Fitting a helical minibinder to calmodulin

Methionine is the signature residue of this site on calmodulin 2, a calcium sensor from amniotes. Its flexible side chains line greasy hollows, with acidic residues around the rims.

The target sequence: MGEADQLTEEQIAEFKEAFSLFDKDGDGTITTKELGTVMRSLGQNPTEAELQDMINEVDADGNGTIDFPEFLTMMARKMKDTDSEEEIREAFRVFDKDGNGYISAAELRHVMTNLGEKLTDEEVDEMIREADIDGDGQVNYEEFVQMMTAK

The starting 90-residue minibinder: MEGLKKTYENLKEEAIELYVLLKFLKNRLKRLEKMYDEADDDDEERKEDLEERLSRVRRVFASAYIEYMMARAVKYLVEEAIEALEEAAR

The two are predicted to dock like this:
């Protein structure tokens, strides 16, 4: 029984979509070149040796590339509950850069800086206000937990 | 090794930030969709305004989701490489 067998059909479709972002020519594999391109778009600058190390650890067949079954197996093995109490607490710490116990519109705007699409400042402010139960213009930990755990 | 660990931490932080943004956007979409469904069918200006807002949030969601998927996948690949190098160094 493979680790990929623990995934829902929705999760498998999600990971197939993710795989296609690497495999730009659609030949069914991820090469060091394609991986490097994606990493540079994420603001990283890997060496060729580092790229090879990453592919080698997933490449069960030893052919120097990652195919979709290998990718899916790795994702299934590494995936963990992102909504656990500890992970939600970690997420709040990452987002609350200045440690004041609140998430602000400025922090949301910052995350969008590298995306190809942005909300207007007014739209971000509205989004914060929608999560802001006590109306103080910021999102505290309790409100954050409610948002992160809502279905 | 130090380069990979730095890369891992950068990607982990980015993935977390994008995941949180996606949750905010999802809540915003649910609210806008409710407002659209509740709006008077005869109020064409409001319906058009809500559709434009929905369109923008959906586009930002799509962009964030793509970046999230890439950051998370690469983070896992980097983690695998780090673990293997640490095992070999033992």
């Amino acid at each position: 029984m493979g680790e990929a067998d623990q995934l829902t059909e929705e999760q498998i479709a999600e990971f197939k979509e993710a795989f296609s972002l690497f495999d730009k020519d659609g030949d069914g594999t991820i090469t060091t070149k394609e991986l490097g391109t994606v990493m540079r778009s994420l603001g990283q600058n890997p060496t060729e040796a580092e790229l090879q190390d990453m592919i080698n650890e997933v490449d069960a067949d030893g052919n120097g590339t990652i195919d979709f079954p290998e990718f899916l197996t790795m994702m299934a093995r590494k995936m963990k509950d992102t909504d656990s109490e500890e992970e939600i607490r970690e997420a709040f710490r990452v987002f609350d850069k200045d440690g004041n116990g609140y998430i602000s519109a400025a922090e949301l705007r910052h995350v969008m800086t590298n995306l190809g699409e942005k909300l207007t400042d007014e739209e971000v402010d509205e989004m914060i206000r929608e999560a802001d139960i006590d109306g103080d213009g910021q999102v505290n930990y309790e409100e954050f937990v409610q948002m992160m755990t809502a279905k | 090794m130090e380069g990979l660990k730095k890369t891992y931490e950068n990607l982990k932080e980015e993935a977390i930030e994008l995941y949180v943004l996606l949750k905010f956007l999802k809540n915003r979409l649910k609210r806008l969709e409710k407002m659209y469904d509740e709006a008077d069918d005869d109020d064409e200006e409001r319906k058009e305004d809500l559709e434009e807002r929905l369109s923008r949030v959906r586009r930002v969601f799509a962009s964030a989701y793509i970046e999230y998927m890439m950051a998370r996948a690469v983070k896992y690949l980097v983690e695998e490489a780090i673990e293997a190098l640490e095992e070999a160094a033992r």

All structures and binding effects here are predictions, not measurements, and may be mistaken. Each step mutates the template, the best design so far. Mutated residues belong to the binder, and the partners they touch belong to the target.

What do V60R and Y65R do, given that V60 nestles against M112, E117, K118 and L119, and Y65 hydrogen-bonds to E14? Computed binding goes down. R65 forms a salt bridge with E14, while R60 reaches the L115 backbone but keeps only L119 of its old partners. A long, charged side chain may suit that partly greasy patch poorly.

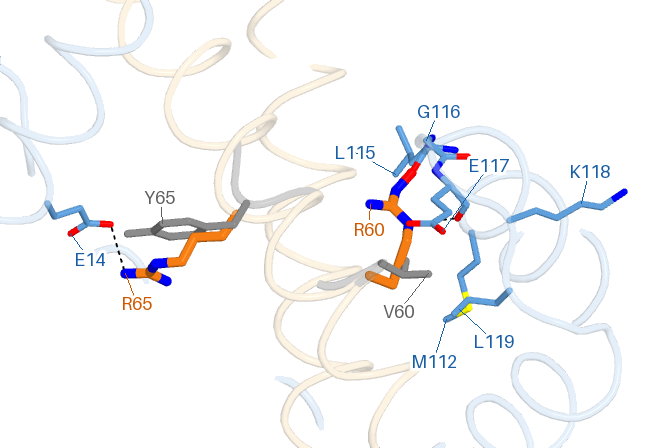
V60R and Y65R near target E14, M112 and L119, with old side chains gray, new ones orange and target residues blue. The close-ups each come from a single predicted structure, whose polar contacts are dashed; the text goes by what most predictions agree on, which may be fewer bonds.

What about K23V and F24V, where K23 lies along M147 and M148, and F24 sits among L108, M127, V139 and M147? The pair is expected to hurt. V23 retains only M147 and V24 only M127, suggesting that valines leave this hollow underfilled.

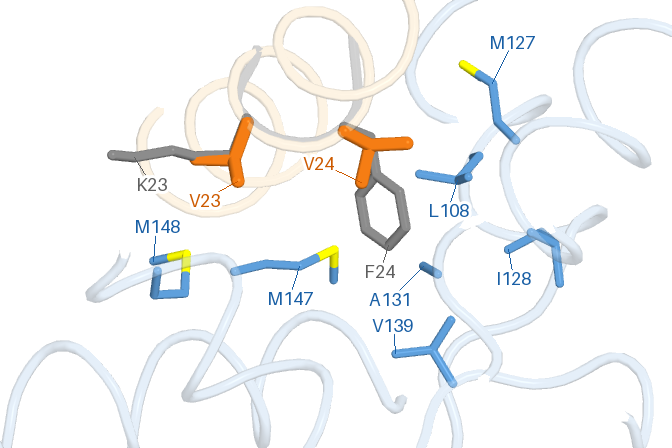
K23V and F24V with target L108, M127, M147 and M148.

N10 hydrogen-bonds to Q44, and E13 touches V94 and pairs with K97, so how do N10T and E13D fare? Computed binding holds about level. Both polar links disappear, though binder T7 picks up Q44. Neither original link seems essential.

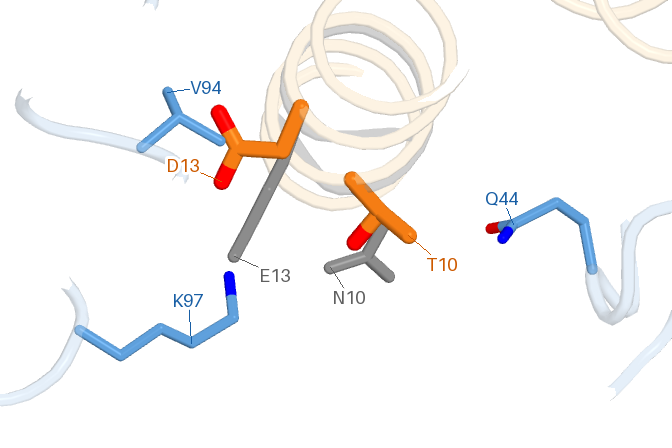
N10T and E13D with target Q44, V94 and K97.

What happens with E17Y and R59Y, when binder E17 meets V94, F95, V111 and K97, and R59 pairs with E117? Computed binding drops. Y17 adds L115, Y59 shifts to K118, and both salt bridges vanish. The new ring contacts may not repay the lost charge pairing, perhaps especially at E117.

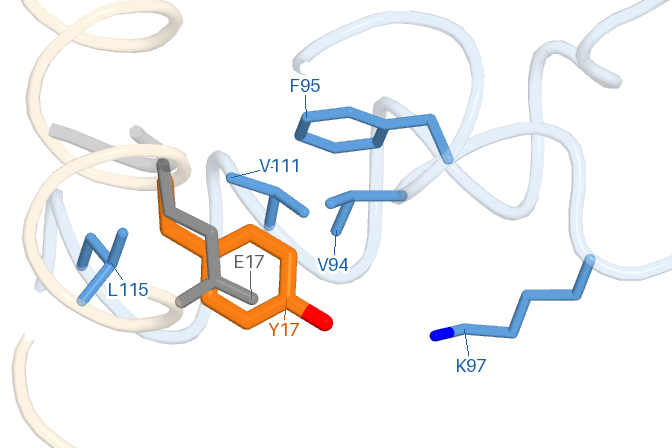
E17Y with target V94, F95, K97 and L115.

How do R56F and L85F play out, with R56 touching L119 and pairing with E123, and L85 only grazing D53? They are expected to hurt. F56 keeps both neighbors without the salt bridge, and F85 finds no lasting partner. Greasy rings may be poorly accommodated near these acidic surfaces.

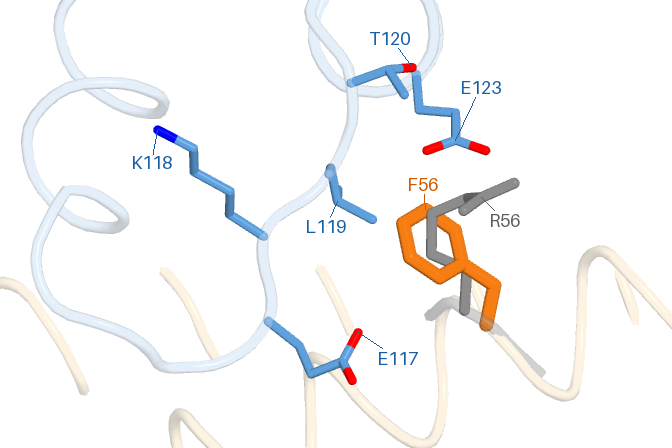
R56F with target L119 and E123.

V20 rests against F95, F144 and M148, and R28 pairs with E126 and E130, so what follows from V20A and R28K? Computed binding falls. K28 preserves both salt bridges, but A20 loses M148. A gap left by alanine is a plausible cause, though neither mutation is tested alone.

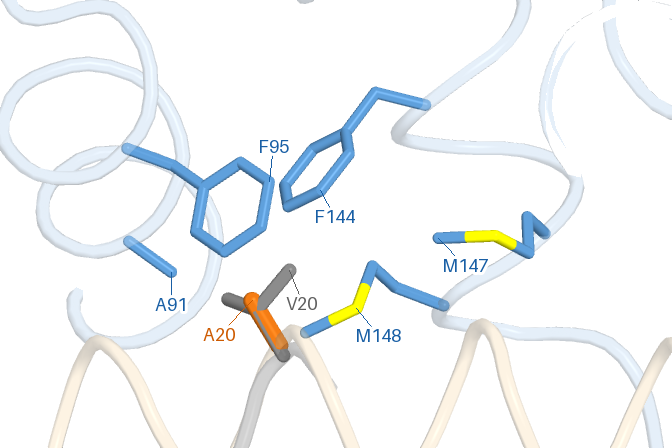
V20A with target F95, F144 and M148.

What if Y65R comes with L77F, changing the tyrosine bonded to E14 and a leucine touching M54, V58 and M74? Computed binding goes up, and both mutations enter the template. R65 pairs with target E17. F77 keeps the leucine's partners and adds target F22, L35, I66 and F71. The ring probably fills this hydrophobic pocket more completely, although the arginine may also contribute.

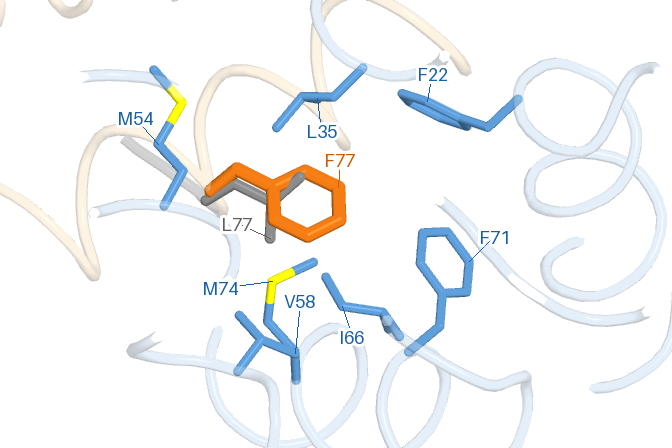
L77F with target F22, L35, M54, F71 and M74.

Do R28Y and A84W matter, given R28's salt bridges to E126 and E130 and A84's contact with E57? Computed binding is essentially unchanged. Y28 lies against E123 and M127 and hydrogen-bonds to E126, perhaps offsetting the lost bridges. W84 gains no partner for its bulk.

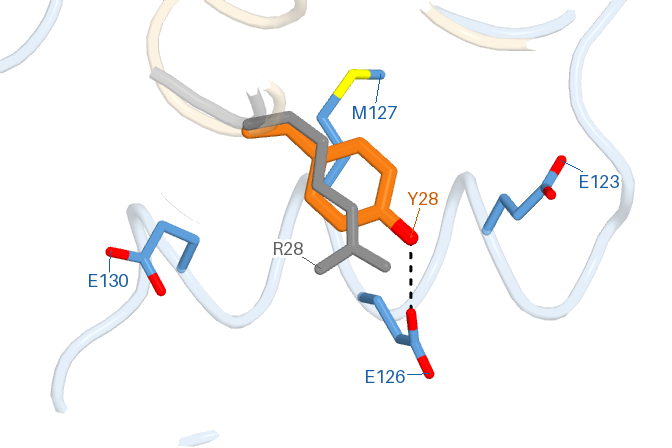
R28Y with target E123, E126, M127 and E130.

What comes of I16F and A64T, where I16 contacts E90, A91 and V94, and A64 brushes L115? The combination is expected to hurt. Both positions keep the same neighbors, so local contacts do not explain it. Farther away, binder R31 loses its bridge to target E130, and binder V60 leaves target M112.

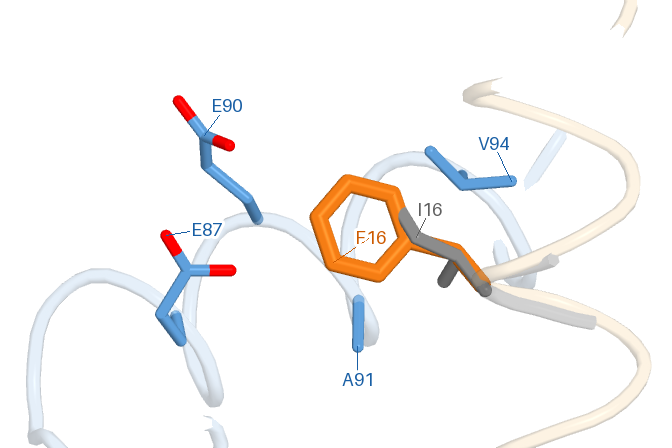
I16F with target E90, A91 and V94.

Y19 hydrogen-bonds to T82 and D83, and R56 pairs with E123, so where do Y19H and R56Q lead? Computed binding stays much the same. H19 keeps the D83 bond, and Q56 bonds to the K118 backbone. The salt bridge at position 56 therefore looks replaceable.

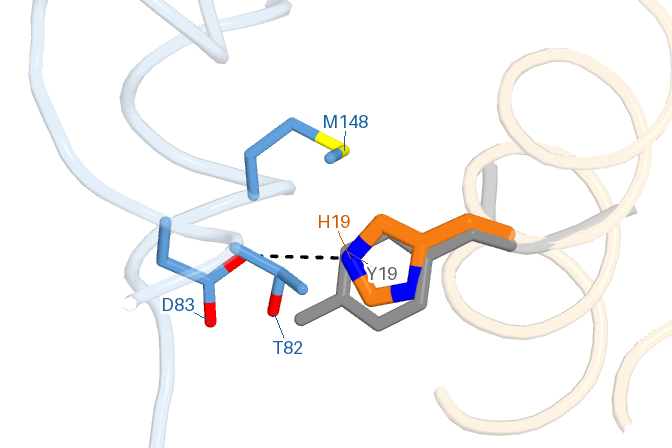
Y19H with target T82, D83 and M148.

What is the effect of F77Y and E79V, which alter the ring in the F22 pocket and a glutamate paired with K78? Computed binding goes down sharply. Y77 stays in the pocket but loses F22, and V79 touches K78 without a salt bridge. Burying a hydroxyl among greasy side chains is probably costly, and the lost charge pair may add to that.

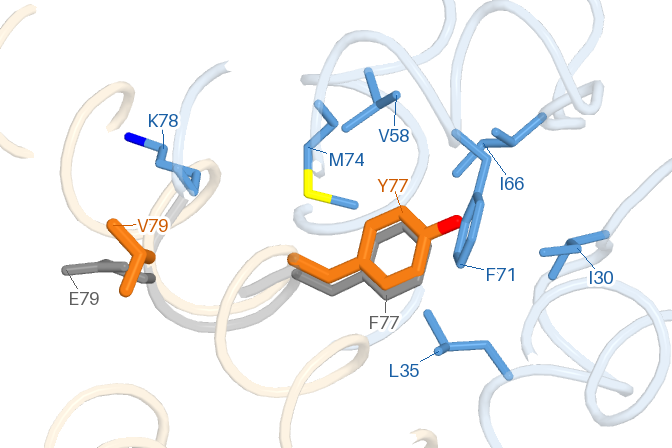
F77Y and E79V with target L35, I66, F71 and K78.

How about N10L and R56K, at the residues linked to Q44 and E123? Little change in binding is expected. L10 only skims Q44, while K56 keeps the E123 bridge and touches E117 and L119. Lysine appears to be an adequate stand-in here.

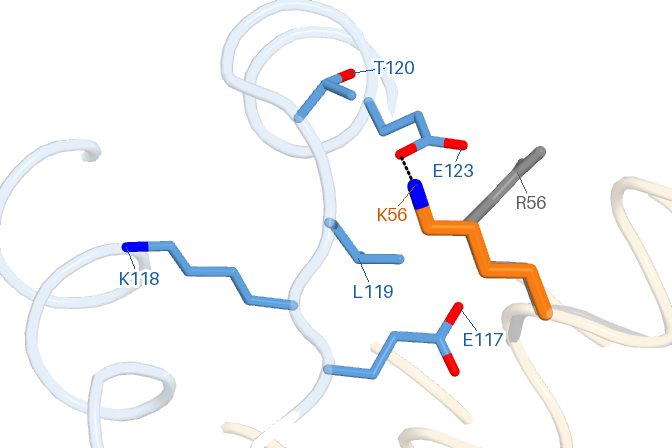
R56K with target E117, L119 and E123.

T7 touches Q44, and V74 leans on F22, M39 and L42, so what do T7M and V74S bring? They are expected to help, and the template takes both. M7 stretches across Q44, P46 and E50. S74 makes only faint contact, but binder A71 now meets target L42. Methionine's reach may explain the gain, or the smaller serine may let the helix settle closer.

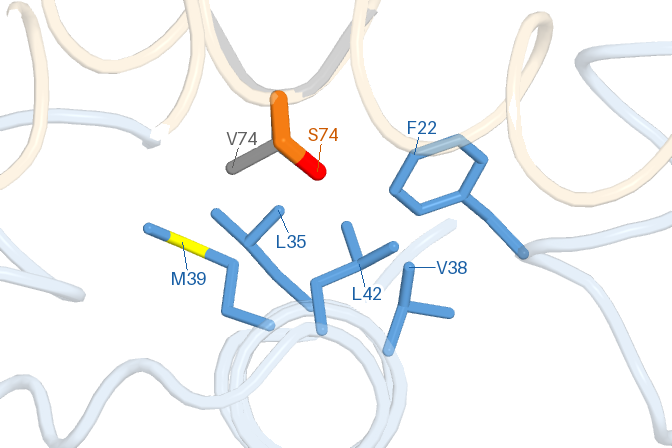
V74S with target F22, M39 and L42.

What about E17H and A64G, with binder E17 beside V94, F95, V111 and K97, and A64 at the edge of L115? Computed binding hardly moves. H17 keeps the hydrophobic neighbors and trades the K97 bridge for a hydrogen bond to E107, apparently an even exchange. G64 remains peripheral.

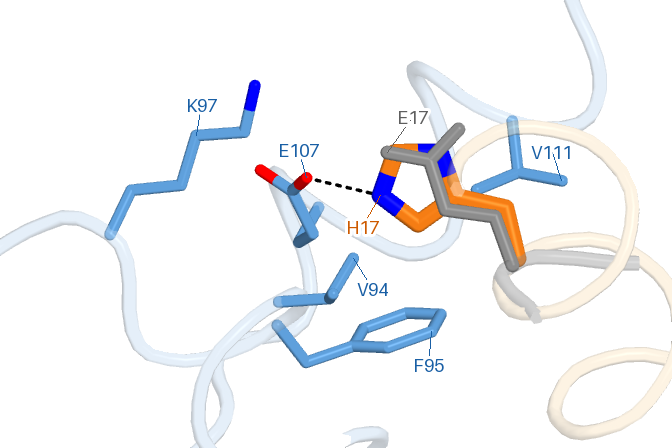
E17H with target V94, F95, K97 and E107.

Where do G3H and L11F take the design, when G3 scarcely reaches E50 and L11 contacts L42 and Q44? Computed binding remains similar. H3 hydrogen-bonds to E50 and F11 adds M39. However, binder M7 and A71 lose target E50 and L42, respectively, which may cancel the gains.

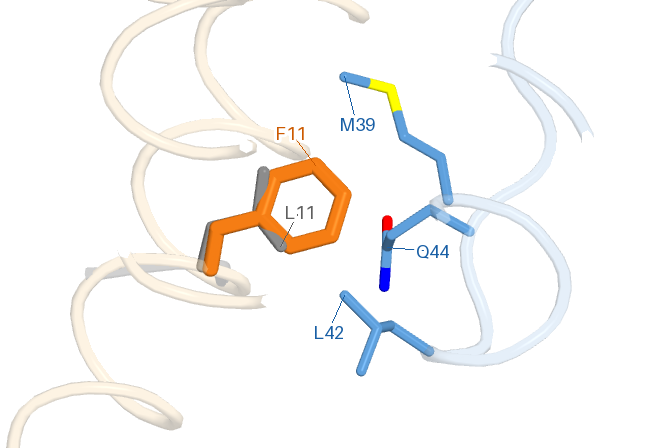
L11F with target M39, L42 and Q44.

S63 hovers near the L115 to E117 loop, and A81 touches D53 and M54, so what do S63N and A81L change? They are expected neither to help nor to hurt. N63 bonds to the L115 backbone and L81 keeps the same partners. A surface hydrogen bond may add little when water can supply one too.

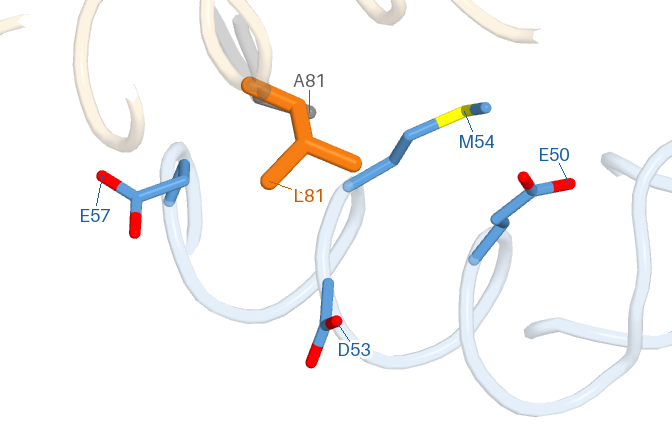
A81L with target D53 and M54.

How do I16V and K26I fare, with I16 against E90, A91 and V94, and K26 lacking a stable partner? Computed binding is about even. V16 gives up E90 and I26 stays unengaged, so touching A91 and V94 may be enough.

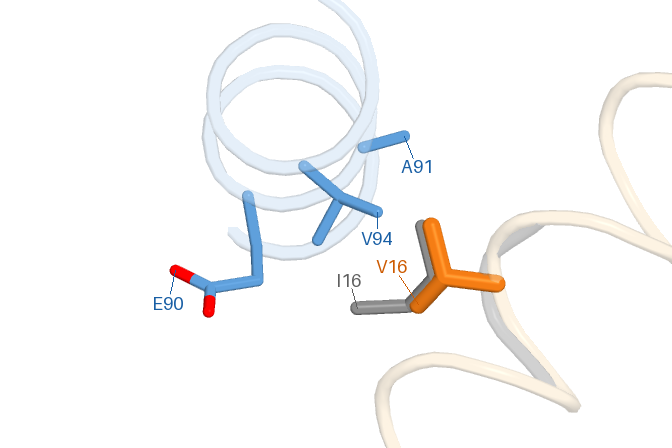
I16V with target E90, A91 and V94.

The best design carries T7M, Y65R, V74S and L77F, and its computed binding is far above that of the start, with a confidently modelled interface.

Its sequence: MEGLKKMYENLKEEAIELYVLLKFLKNRLKRLEKMYDEADDDDEERKEDLEERLSRVRRVFASARIEYMMARASKYFVEEAIEALEEAAR

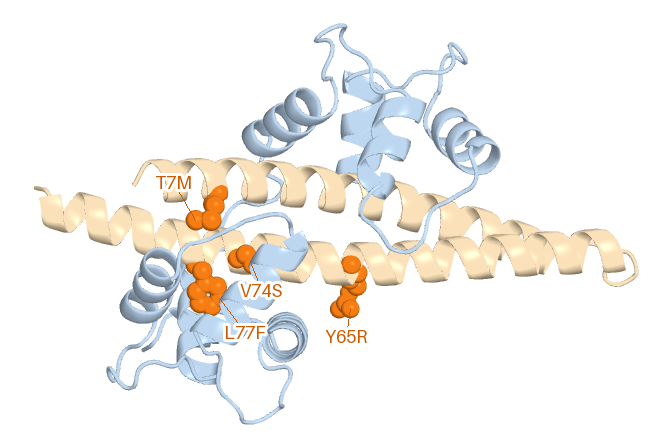
The final complex, with the target pale blue, the binder pale orange and the mutated side chains as orange spheres.

The predictions favor a binder that fills calmodulin's hydrophobic hollows from both helices. On the first, binder V20 and F24 supply greasy bulk against the target's methionine-rich surface. On the second, F77 reaches into the pocket lined by target F22, L35 and F71. That phenylalanine is favored together with arginine at 65, as is a long side chain at 7 together with a small one at 74.

Around these anchors, the predictions favor keeping valine at binder position 60, a modest aliphatic residue at 16, and charged or hydrogen-bonding groups at 28, 56 and 59 facing the acidic rim. Because mutations come in pairs, the warnings are inferences: avoid shrinking 20 or 24, charging 60, or placing aromatic rings at 16, 56 or 59. Above all, avoid adding a hydroxyl to the ring at 77 while removing the acid at 79.